# Substitutions in an antibody Fv against a bacterial polyketide cyclase

The starting design is an antibody Fv modelled against a bacterial polyketide cyclase, where it sits across a helix and the neighbouring loops. All structures and binding outcomes here come from computation rather than experiment.

Target sequence: MNSKTLTVSIKASPKKVFEFASKPENMPKWAQAFCKSIKMDGNAWRIETPMGPAKVRFVTDAKNGVLDHYVEVAPGVTVYVPMRVVANGKDSEVIFTLFQLPSMADDKFAEDIHMVEQDLSTLKKCCEG

Starting Fv: VH: QVQLQESGPGLVKPSETLSLTCTVSGFSAKDLTVHWVRQAPGKGLEWLGVIFRNGHKIYNTPFTSRLTISVDTSKNQFSLKLSSVTAADTAVYYCARLYIYVLDHWGQGTLVTVSS VL: EIVLTQSPDFQSVTPKEKVTITCRASQSVYKFLHWYQQKPDQSPKLLIKHADELESGIPSRFSGSGSGTDFTLTINSLEAEDAATYYCQQYLSFPKTFGQGTKLEIK

A model of the two together, with the target as the first chain:
């Protein structure tokens, strides 16, 4: 499966970055290309995306900086989004891997990589301010 | 505010190469993804291609052999070259910025006429 | 290539009337559908993004709806300044494509 790992350096502690990024209600503040809104609906997080509504399951681990999430984009179709925050001295590196689903055209994947780069830049701004 | 301004030769002879620039102000061109779109007189909008921030390019299929899109970050400019032009390439040419899957800022356009 | 078909091609309209313009995609574009207004001798101006989100600075008389293949742009109380050509545009797949346009003129 084709993949692309993206990084951003953030001048803020790993604890600060994790606390911001791990809160589902903050997702629309930084993941702007992907998440228009988020709400808890029963026992699941639901987001509005340009692709339509989706369910999100967050898998986080503060000790190890894990910010993983799973996005159900259609019944039985789940996208794994591995995300980490790691220390770089007093500052942080955020690591995000994007996978190309078998049905995704190469040009669409290239464009999505660009959109994730923008969202990571927004995350940096949110955490540094 | 990002501002985009197209400029070009106005008139180009058939079989020659049309060369355009899109000058960026208010932003660094290295931080933009720019699309090119044209509109023949009295006709609709036709997408030509895109250059992403990382330099990756995608061209509309009919133009892949004739079209070159580039960026010069030192001049804060994007460029378009279209070779082997005919009268069918007479159009207003626009550059437009991509933001979150939408073209939200457009230049004013520049008319290029292909005529003997 | 995704083909966008607008309807009508042309409409002569009276101020204060409700105007509806449709755009049909040849295959689903989800909500990757945008509407632009183009006045004579001007560049296109973004009105509605992602099918139904009003762009900042655009009057609230404009609205969009739809998803998938069928989309609508609505002007709830037409003003004289709304005389223009309107285009839908899909941003799901390459090549990016536009509808053929709908020209509105004031009676």
């Amino acid at each position: 499966m084709n993949s692309k790992t993206l990084t951003v350096s953030i001048k803020a502690s790993p604890k600060k970055v994790f606390e911001f990024a791990s809160k589902p209600e903050n997702m629309p503040k930084w993941a702007q290309a992907f998440c228009k809104s988020i709400k808890m609906d029963g026992n699941a997080w639901r987001i509005e995306t340009p692709m339509g509504p989706a369910k999100v399951r967050f898998v986080t681990d503060a000790k190890n900086g894990v910010l993983d999430h799973y996005v159900e984009v259609a019944p039985g179709v789940t996208v794994y989004v591995p995300m980490r925050v790691v220390a770089n001295g007093k500052d942080s590196e955020v690591i995000f891997t994007l996978f190309q689903l078998p049905s995704m055209a190469d040009d669409k994947f290239a464009e999505d990589i660009h959109m994730v780069e923008q969202d990571l830049s927004t995350l940096k701004k949110c955490c540094e301010g | 505010q990002v501002q985009l301004q197209e400029s070009g030769p106005g008139l180009v002879k058939p079989s020659e190469t049309l060369s355009l620039t899109c000058t960026v102000s208010g932003f660094s061109a290295k931080d933009l993804t720019v699309h090119w779109v044209r509109q023949a007189p009295g006709k609709g909008l036709e997408w030509l291609g895109v250059i992403f921030r990382n330099g990756h390019k995608i061209y509309n299929t009919p133009f892949t052999s004739r079209l070159t899109i580039s960026v010069d970050t030192s001049k804060n400019q994007f460029s378009l070259k279209l070779s082997s032009v005919t009268a069918a390439d007479t159009a207003v040419y626009y550059c437009a910025r991509l933001y979150i899957y939408v073209l939200d800022h457009w230049g004013q356009g520049t008319l290029v006429t292909v005529s003997s | 290539e995704i083909v966008l078909t607008q309807s009508p091609d042309f409409q002569s309209v009276t101020p204060k009337e409700k105007v509806t313009i449709t755009c049909r995609a040849s295959q689903s574009v989800y909500k990757f559908l945008h509407w632009y207004q183009q006045k004579p001798d001007q560049s296109p101006k973004l009105l509605i993004k992602h099918a139904d989100e009003l762009e900042s600075g655009i009057p609230s008389r404009f609205s969009g709806s739809g998803s998938g293949t069928d989309f609508t742009l609505t002007i709830n109380s037409l003003e004289a300044e709304d005389a223009a050509t309107y285009y839908c545009q899909q941003y799901l797949s390459f090549p990016k494509t536009f509808g053929q346009g709908t020209k509105l003129e004031i009676k």

Numbering is sequential along each chain, not an antibody scheme. Binder residues are marked heavy or light, and the rest belong to the target.

On the target helix, E111 forms a salt bridge with light K96 and a hydrogen bond with light Y91, with heavy F52 and light F94 alongside. Heavy L98 and heavy Y101 cover M115, and the latter also hydrogen-bonds to D112. In the target loops, heavy I100 meets Q32 and A33, while light Y30 and light F32 cover the P50/M51 patch.

## Candidate 1: light Y91Q

Light Y91, in CDR-L3, lies against E111 and hydrogen-bonds to it. In predicted binding, light Y91Q makes the Fv far superior to the starting design, and it is carried forward.

Glutamine keeps the hydrogen bond with less bulk. Heavy L98 now reaches E111, heavy R53 meets E117, and light K31 rests against P50, so the slimmer side chain may let both chains settle closer.

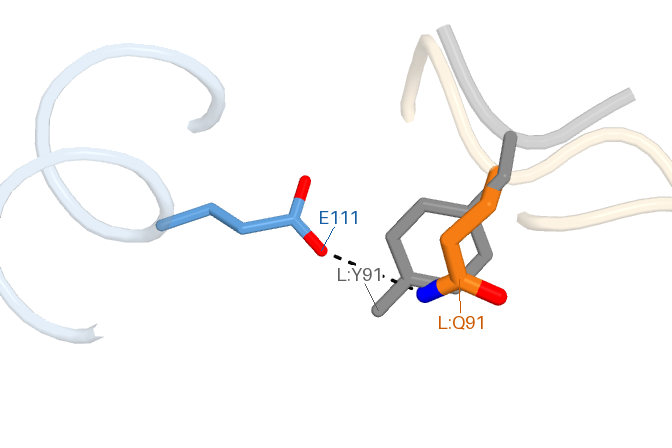
Light Y91Q beside target E111, with the old side chain gray, the new one orange and the target blue. Dashes in these pictures mark polar contacts in a single prediction; the description keeps to bonds found in a majority of the models.

## Candidate 2: light Y30L

Light Y30, in CDR-L1, rests against M51. If leucine is introduced here, binding is predicted to weaken sharply, so the tyrosine stays.

The Fv can no longer be placed reliably, leaving no new contacts to interpret. Methionine often pairs well with aromatic rings, and leucine may be a poor stand-in for that broad face.

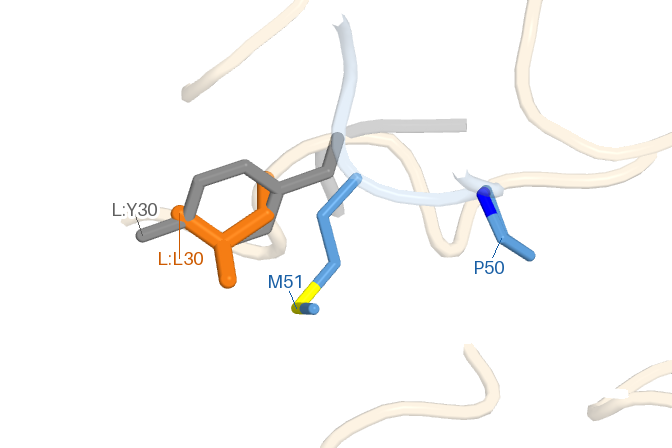
Light Y30L with target P50 and M51.

## Candidate 3: heavy T33P and light Q91Y

Heavy T33, in CDR-H1, touches and hydrogen-bonds to H114, while light Q91 bonds to E111. With proline and the original tyrosine in their respective places, computed binding is flat against the best design so far, and neither is kept.

Proline touches H114 without the bond, and tyrosine resumes its E111 contacts. Heavy H56 gains D107 and A110, while heavy Y101 loses its D112 bond. Since this candidate is simply the start plus heavy T33P, the proline appears to offset the tyrosine's cost.

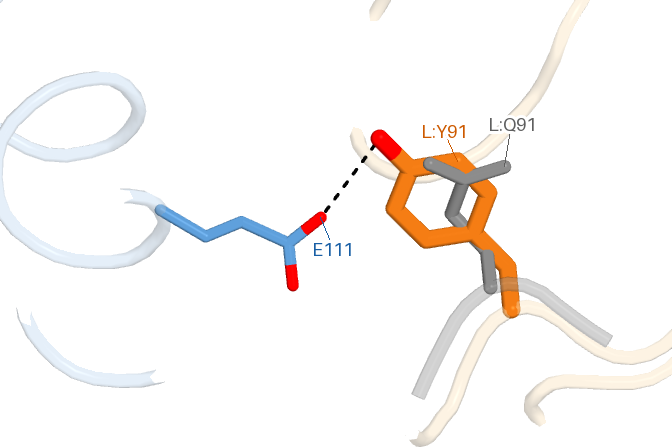
Light Q91Y with target E111.

## Candidate 4: light Y30V

Here valine replaces the light Y30 ring that lies on M51. Taken on its own, the substitution appears to strongly disfavor modelled binding, and it is dropped.

Again the model yields no dependable placement. Two aliphatic replacements faring so poorly suggest that hydrophobicity alone cannot replace tyrosine's shape and reach.

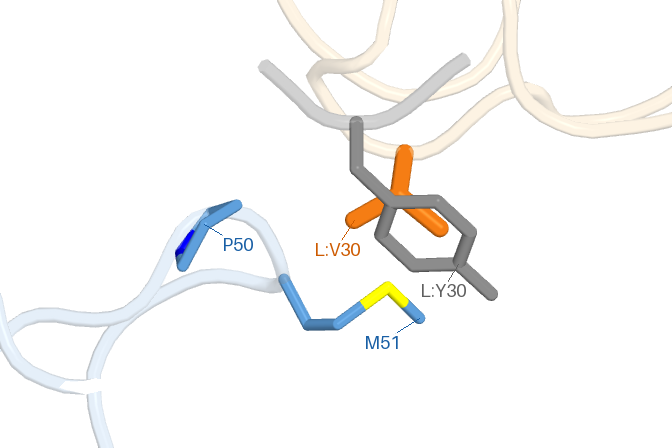
Light Y30V with target P50 and M51.

## Candidate 5: light D52I and light Q91L

Light D52, in CDR-L2, forms a salt bridge with K36, and light Q91 hydrogen-bonds to E111. Versus the best design so far, the double substitution is predicted to bind far worse and is set aside.

The bound arrangement is too uncertain to read. Each change takes a polar partner from a charged target residue, which is plausibly costly, but their effects cannot be separated.

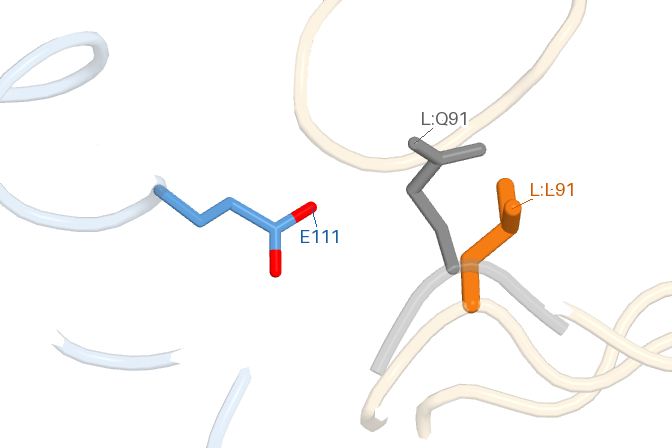
Light Q91L with target E111.

## Candidate 6: heavy Y101F

Heavy Y101, in CDR-H3, nestles among A33, F34, E111 and M115 and hydrogen-bonds to D112. In predicted binding, phenylalanine makes the Fv inferior to the best design so far, so tyrosine is retained.

The ring keeps its neighbours, but the D112 bond disappears and heavy L98 loses touch with E111. The hydroxyl probably helps anchor this loop to the helix.

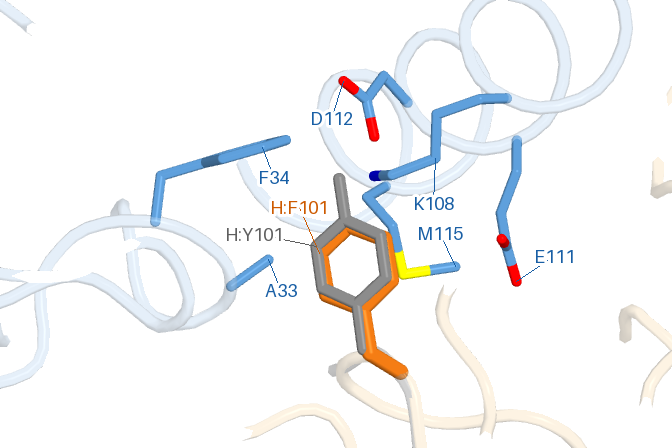
Heavy Y101F among target A33, F34, K108, E111, D112 and M115.

## Candidate 7: heavy T33S and light L92Y

Heavy T33 hydrogen-bonds to H114, while light L92, in CDR-L3, only grazes M51, K108 and E111. If both substitutions are introduced, binding is expected to improve, and both are carried forward with light Y91Q.

Serine touches H114 without the bond, and tyrosine lies against M51 and K108. The larger ring may fill a loose spot, although neither substitution is tested alone.

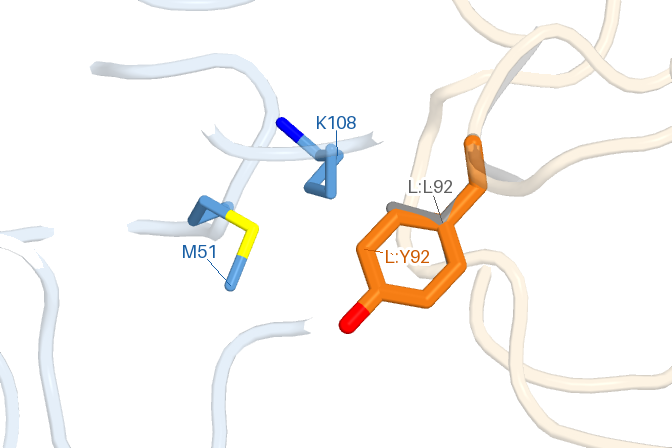
Light L92Y with target M51 and K108.

## Candidate 8: heavy Y101H

Heavy Y101 spans the A33/F34 loop and the helix, where it bonds to D112. With histidine there, computed binding is down against the best design so far, and the change is discarded.

Histidine bonds to the A33 backbone and still touches A33 and M115, but loses F34, E111 and D112. E111 also loses heavy L98 and its bond to light Q91. The smaller ring seems unable to serve both sides fully.

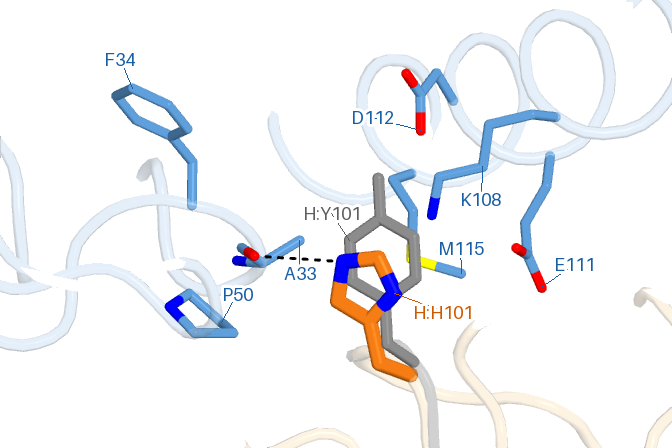
Heavy Y101H among target A33, F34, P50, K108, E111, D112 and M115.

## Candidate 9: light Y92E

Light Y92 lies against M51 and K108. Taken on its own, glutamate here appears to disfavor predicted binding, so tyrosine remains.

A backbone hydrogen bond to K108 replaces the ring's contacts, and no salt bridge forms despite the opposite charges. This spot probably rewards surface coverage more than charge.

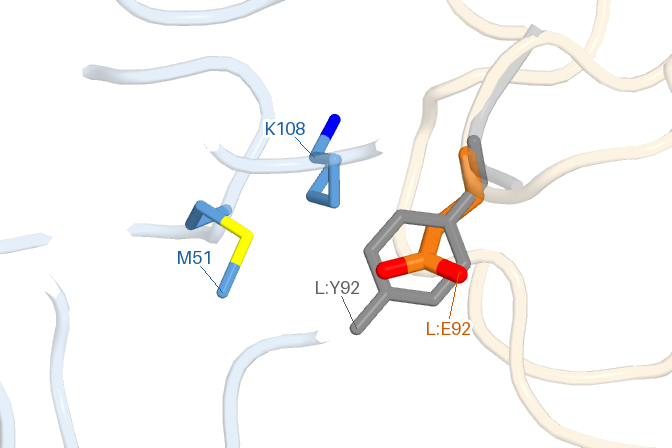
Light Y92E with target M51 and K108.

## Candidate 10: heavy I58R

Heavy I58, in CDR-H2, touches D107. Versus the best design so far, the arginine variant is predicted to bind worse and is not kept.

Arginine holds that contact and adds a salt bridge to D107, and light D52 gains one to K36, while heavy F52 loses H114. These contacts do not readily explain the decline, though stripping water from charged groups can cost more than pairing them returns.

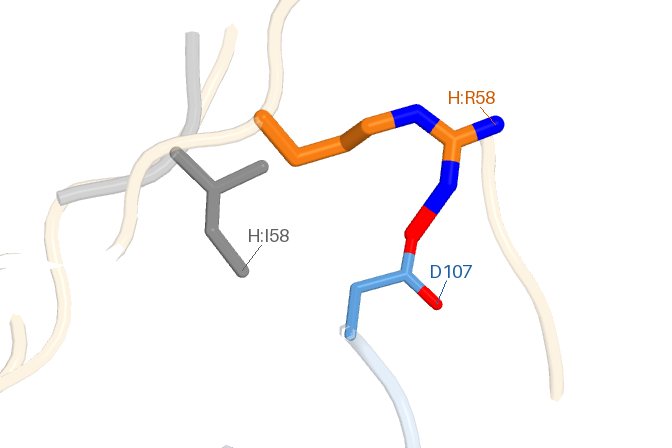
Heavy I58R with target D107.

## Candidate 11: heavy Y99E and heavy Y101W

In CDR-H3, heavy Y99 hydrogen-bonds to Q32 and heavy Y101 to D112. In modelled binding, replacing both makes the Fv inferior to the best design so far, so both tyrosines stay.

Glutamate bonds to Q118 instead. Tryptophan keeps the old ring's neighbours and bonds to the A33 backbone, but not to D112. Losing D112 is a cost shared with the other heavy Y101 variants, though the glutamate may contribute too.

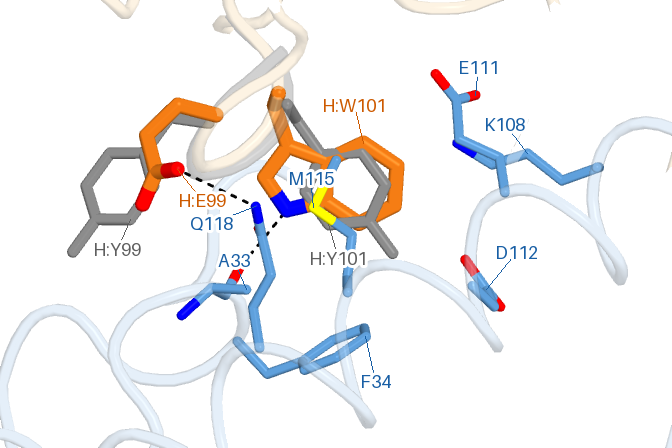
Heavy Y101W and heavy Y99E among target A33, F34, K108, E111, D112, M115 and Q118.

## Candidate 12: heavy L98Y

Heavy L98, in CDR-H3, touches E111 and M115 and makes a backbone hydrogen bond to Q118. If tyrosine is introduced, binding is expected to stay about the same, and leucine is retained.

Tyrosine covers E111 and M115 and hydrogen-bonds to E111, but the Q118 bond goes, as does the bond from light Q91 to E111. It looks like an even trade.

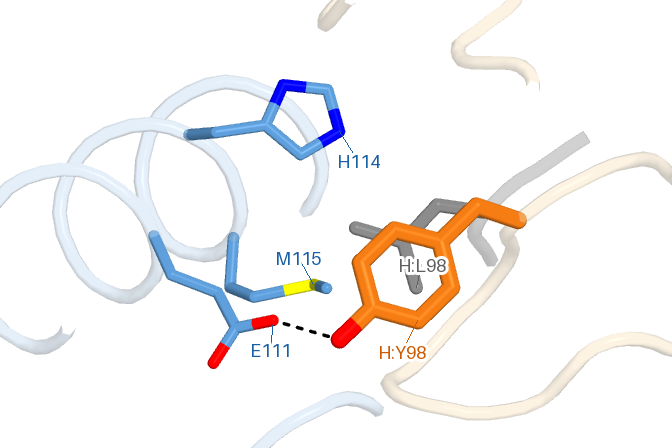
Heavy L98Y with target E111, H114 and M115.

## Candidate 13: heavy L98N and light F32I

Heavy L98 covers E111 and M115, and light F32, in CDR-L1, covers P50 and M51. With both substitutions, computed binding is down against the best design so far, and neither is kept.

Asparagine only brushes M115, isoleucine reaches P50 but not M51, and light Q91 loses its E111 bond. Reduced cover over the two methionines is a likely cause, with each substitution's share unknown.

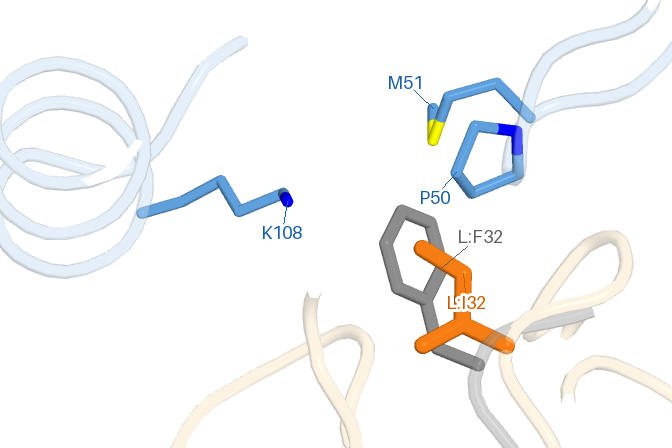
Light F32I with target P50, M51 and K108.

## Candidate 14: heavy F52I

Heavy F52, in CDR-H2, lies across A110, E111 and H114. Taken on its own, isoleucine here appears to favor predicted binding, and it is kept.

It holds A110 and E111 but releases H114, which now hydrogen-bonds to heavy S33 and the backbone of heavy D31. Heavy H56 also bonds to D107. Removing the ring may give these polar groups room to pair.

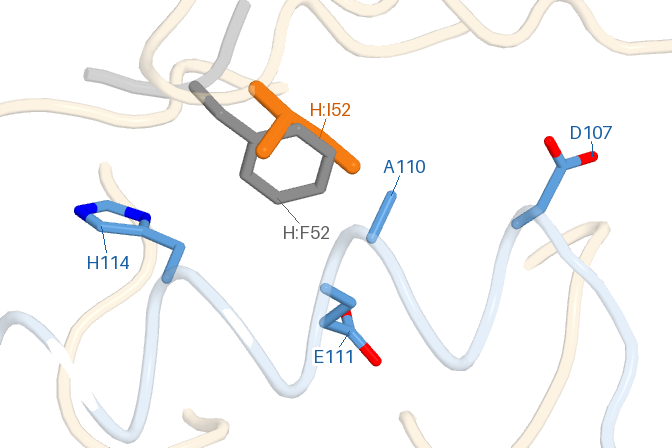
Heavy F52I with target D107, A110, E111 and H114.

## The resulting design

The best design overall is candidate 14, carrying heavy T33S, heavy F52I, light Y91Q and light L92Y. It is predicted to bind far better than the start, and its interface is modelled with confidence.

Final Fv: VH: QVQLQESGPGLVKPSETLSLTCTVSGFSAKDLSVHWVRQAPGKGLEWLGVIIRNGHKIYNTPFTSRLTISVDTSKNQFSLKLSSVTAADTAVYYCARLYIYVLDHWGQGTLVTVSS VL: EIVLTQSPDFQSVTPKEKVTITCRASQSVYKFLHWYQQKPDQSPKLLIKHADELESGIPSRFSGSGSGTDFTLTINSLEAEDAATYYCQQQYSFPKTFGQGTKLEIK

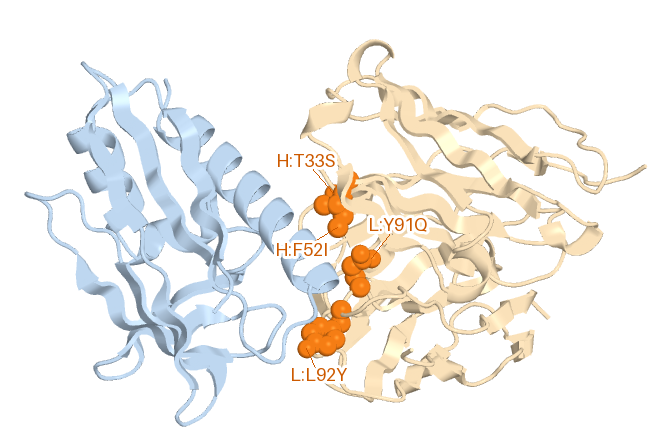
The whole final complex, with the target pale blue, the binder pale orange and side chains that differ from the start as orange spheres.

## What this target wants from a binder

The predictions favor polar partners for the helix's acidic residues, surrounded by close nonpolar contact. Light Q91 and light K96 serve E111, heavy H56 bonds to D107, and heavy R53 pairs with E117. Tyrosine is preferred at heavy 101, where it is the only ring tried that bonds to D112.

They also favor covering both methionines: leucine or tyrosine at heavy 98 for M115, and aromatic rings at light 30, 32 and 92 around M51. More bulk is not always preferred, since glutamine at light 91 and isoleucine at heavy 52 each outperform a ring as single substitutions. In the final model, serine at heavy 33 gives H114 a small polar partner.

The predictions argue against leucine or valine at light 30, replacing heavy Y101, and making light 52 and 91 hydrophobic together. They also discourage adding a charge merely because its opposite is nearby, as with light Y92E and heavy I58R.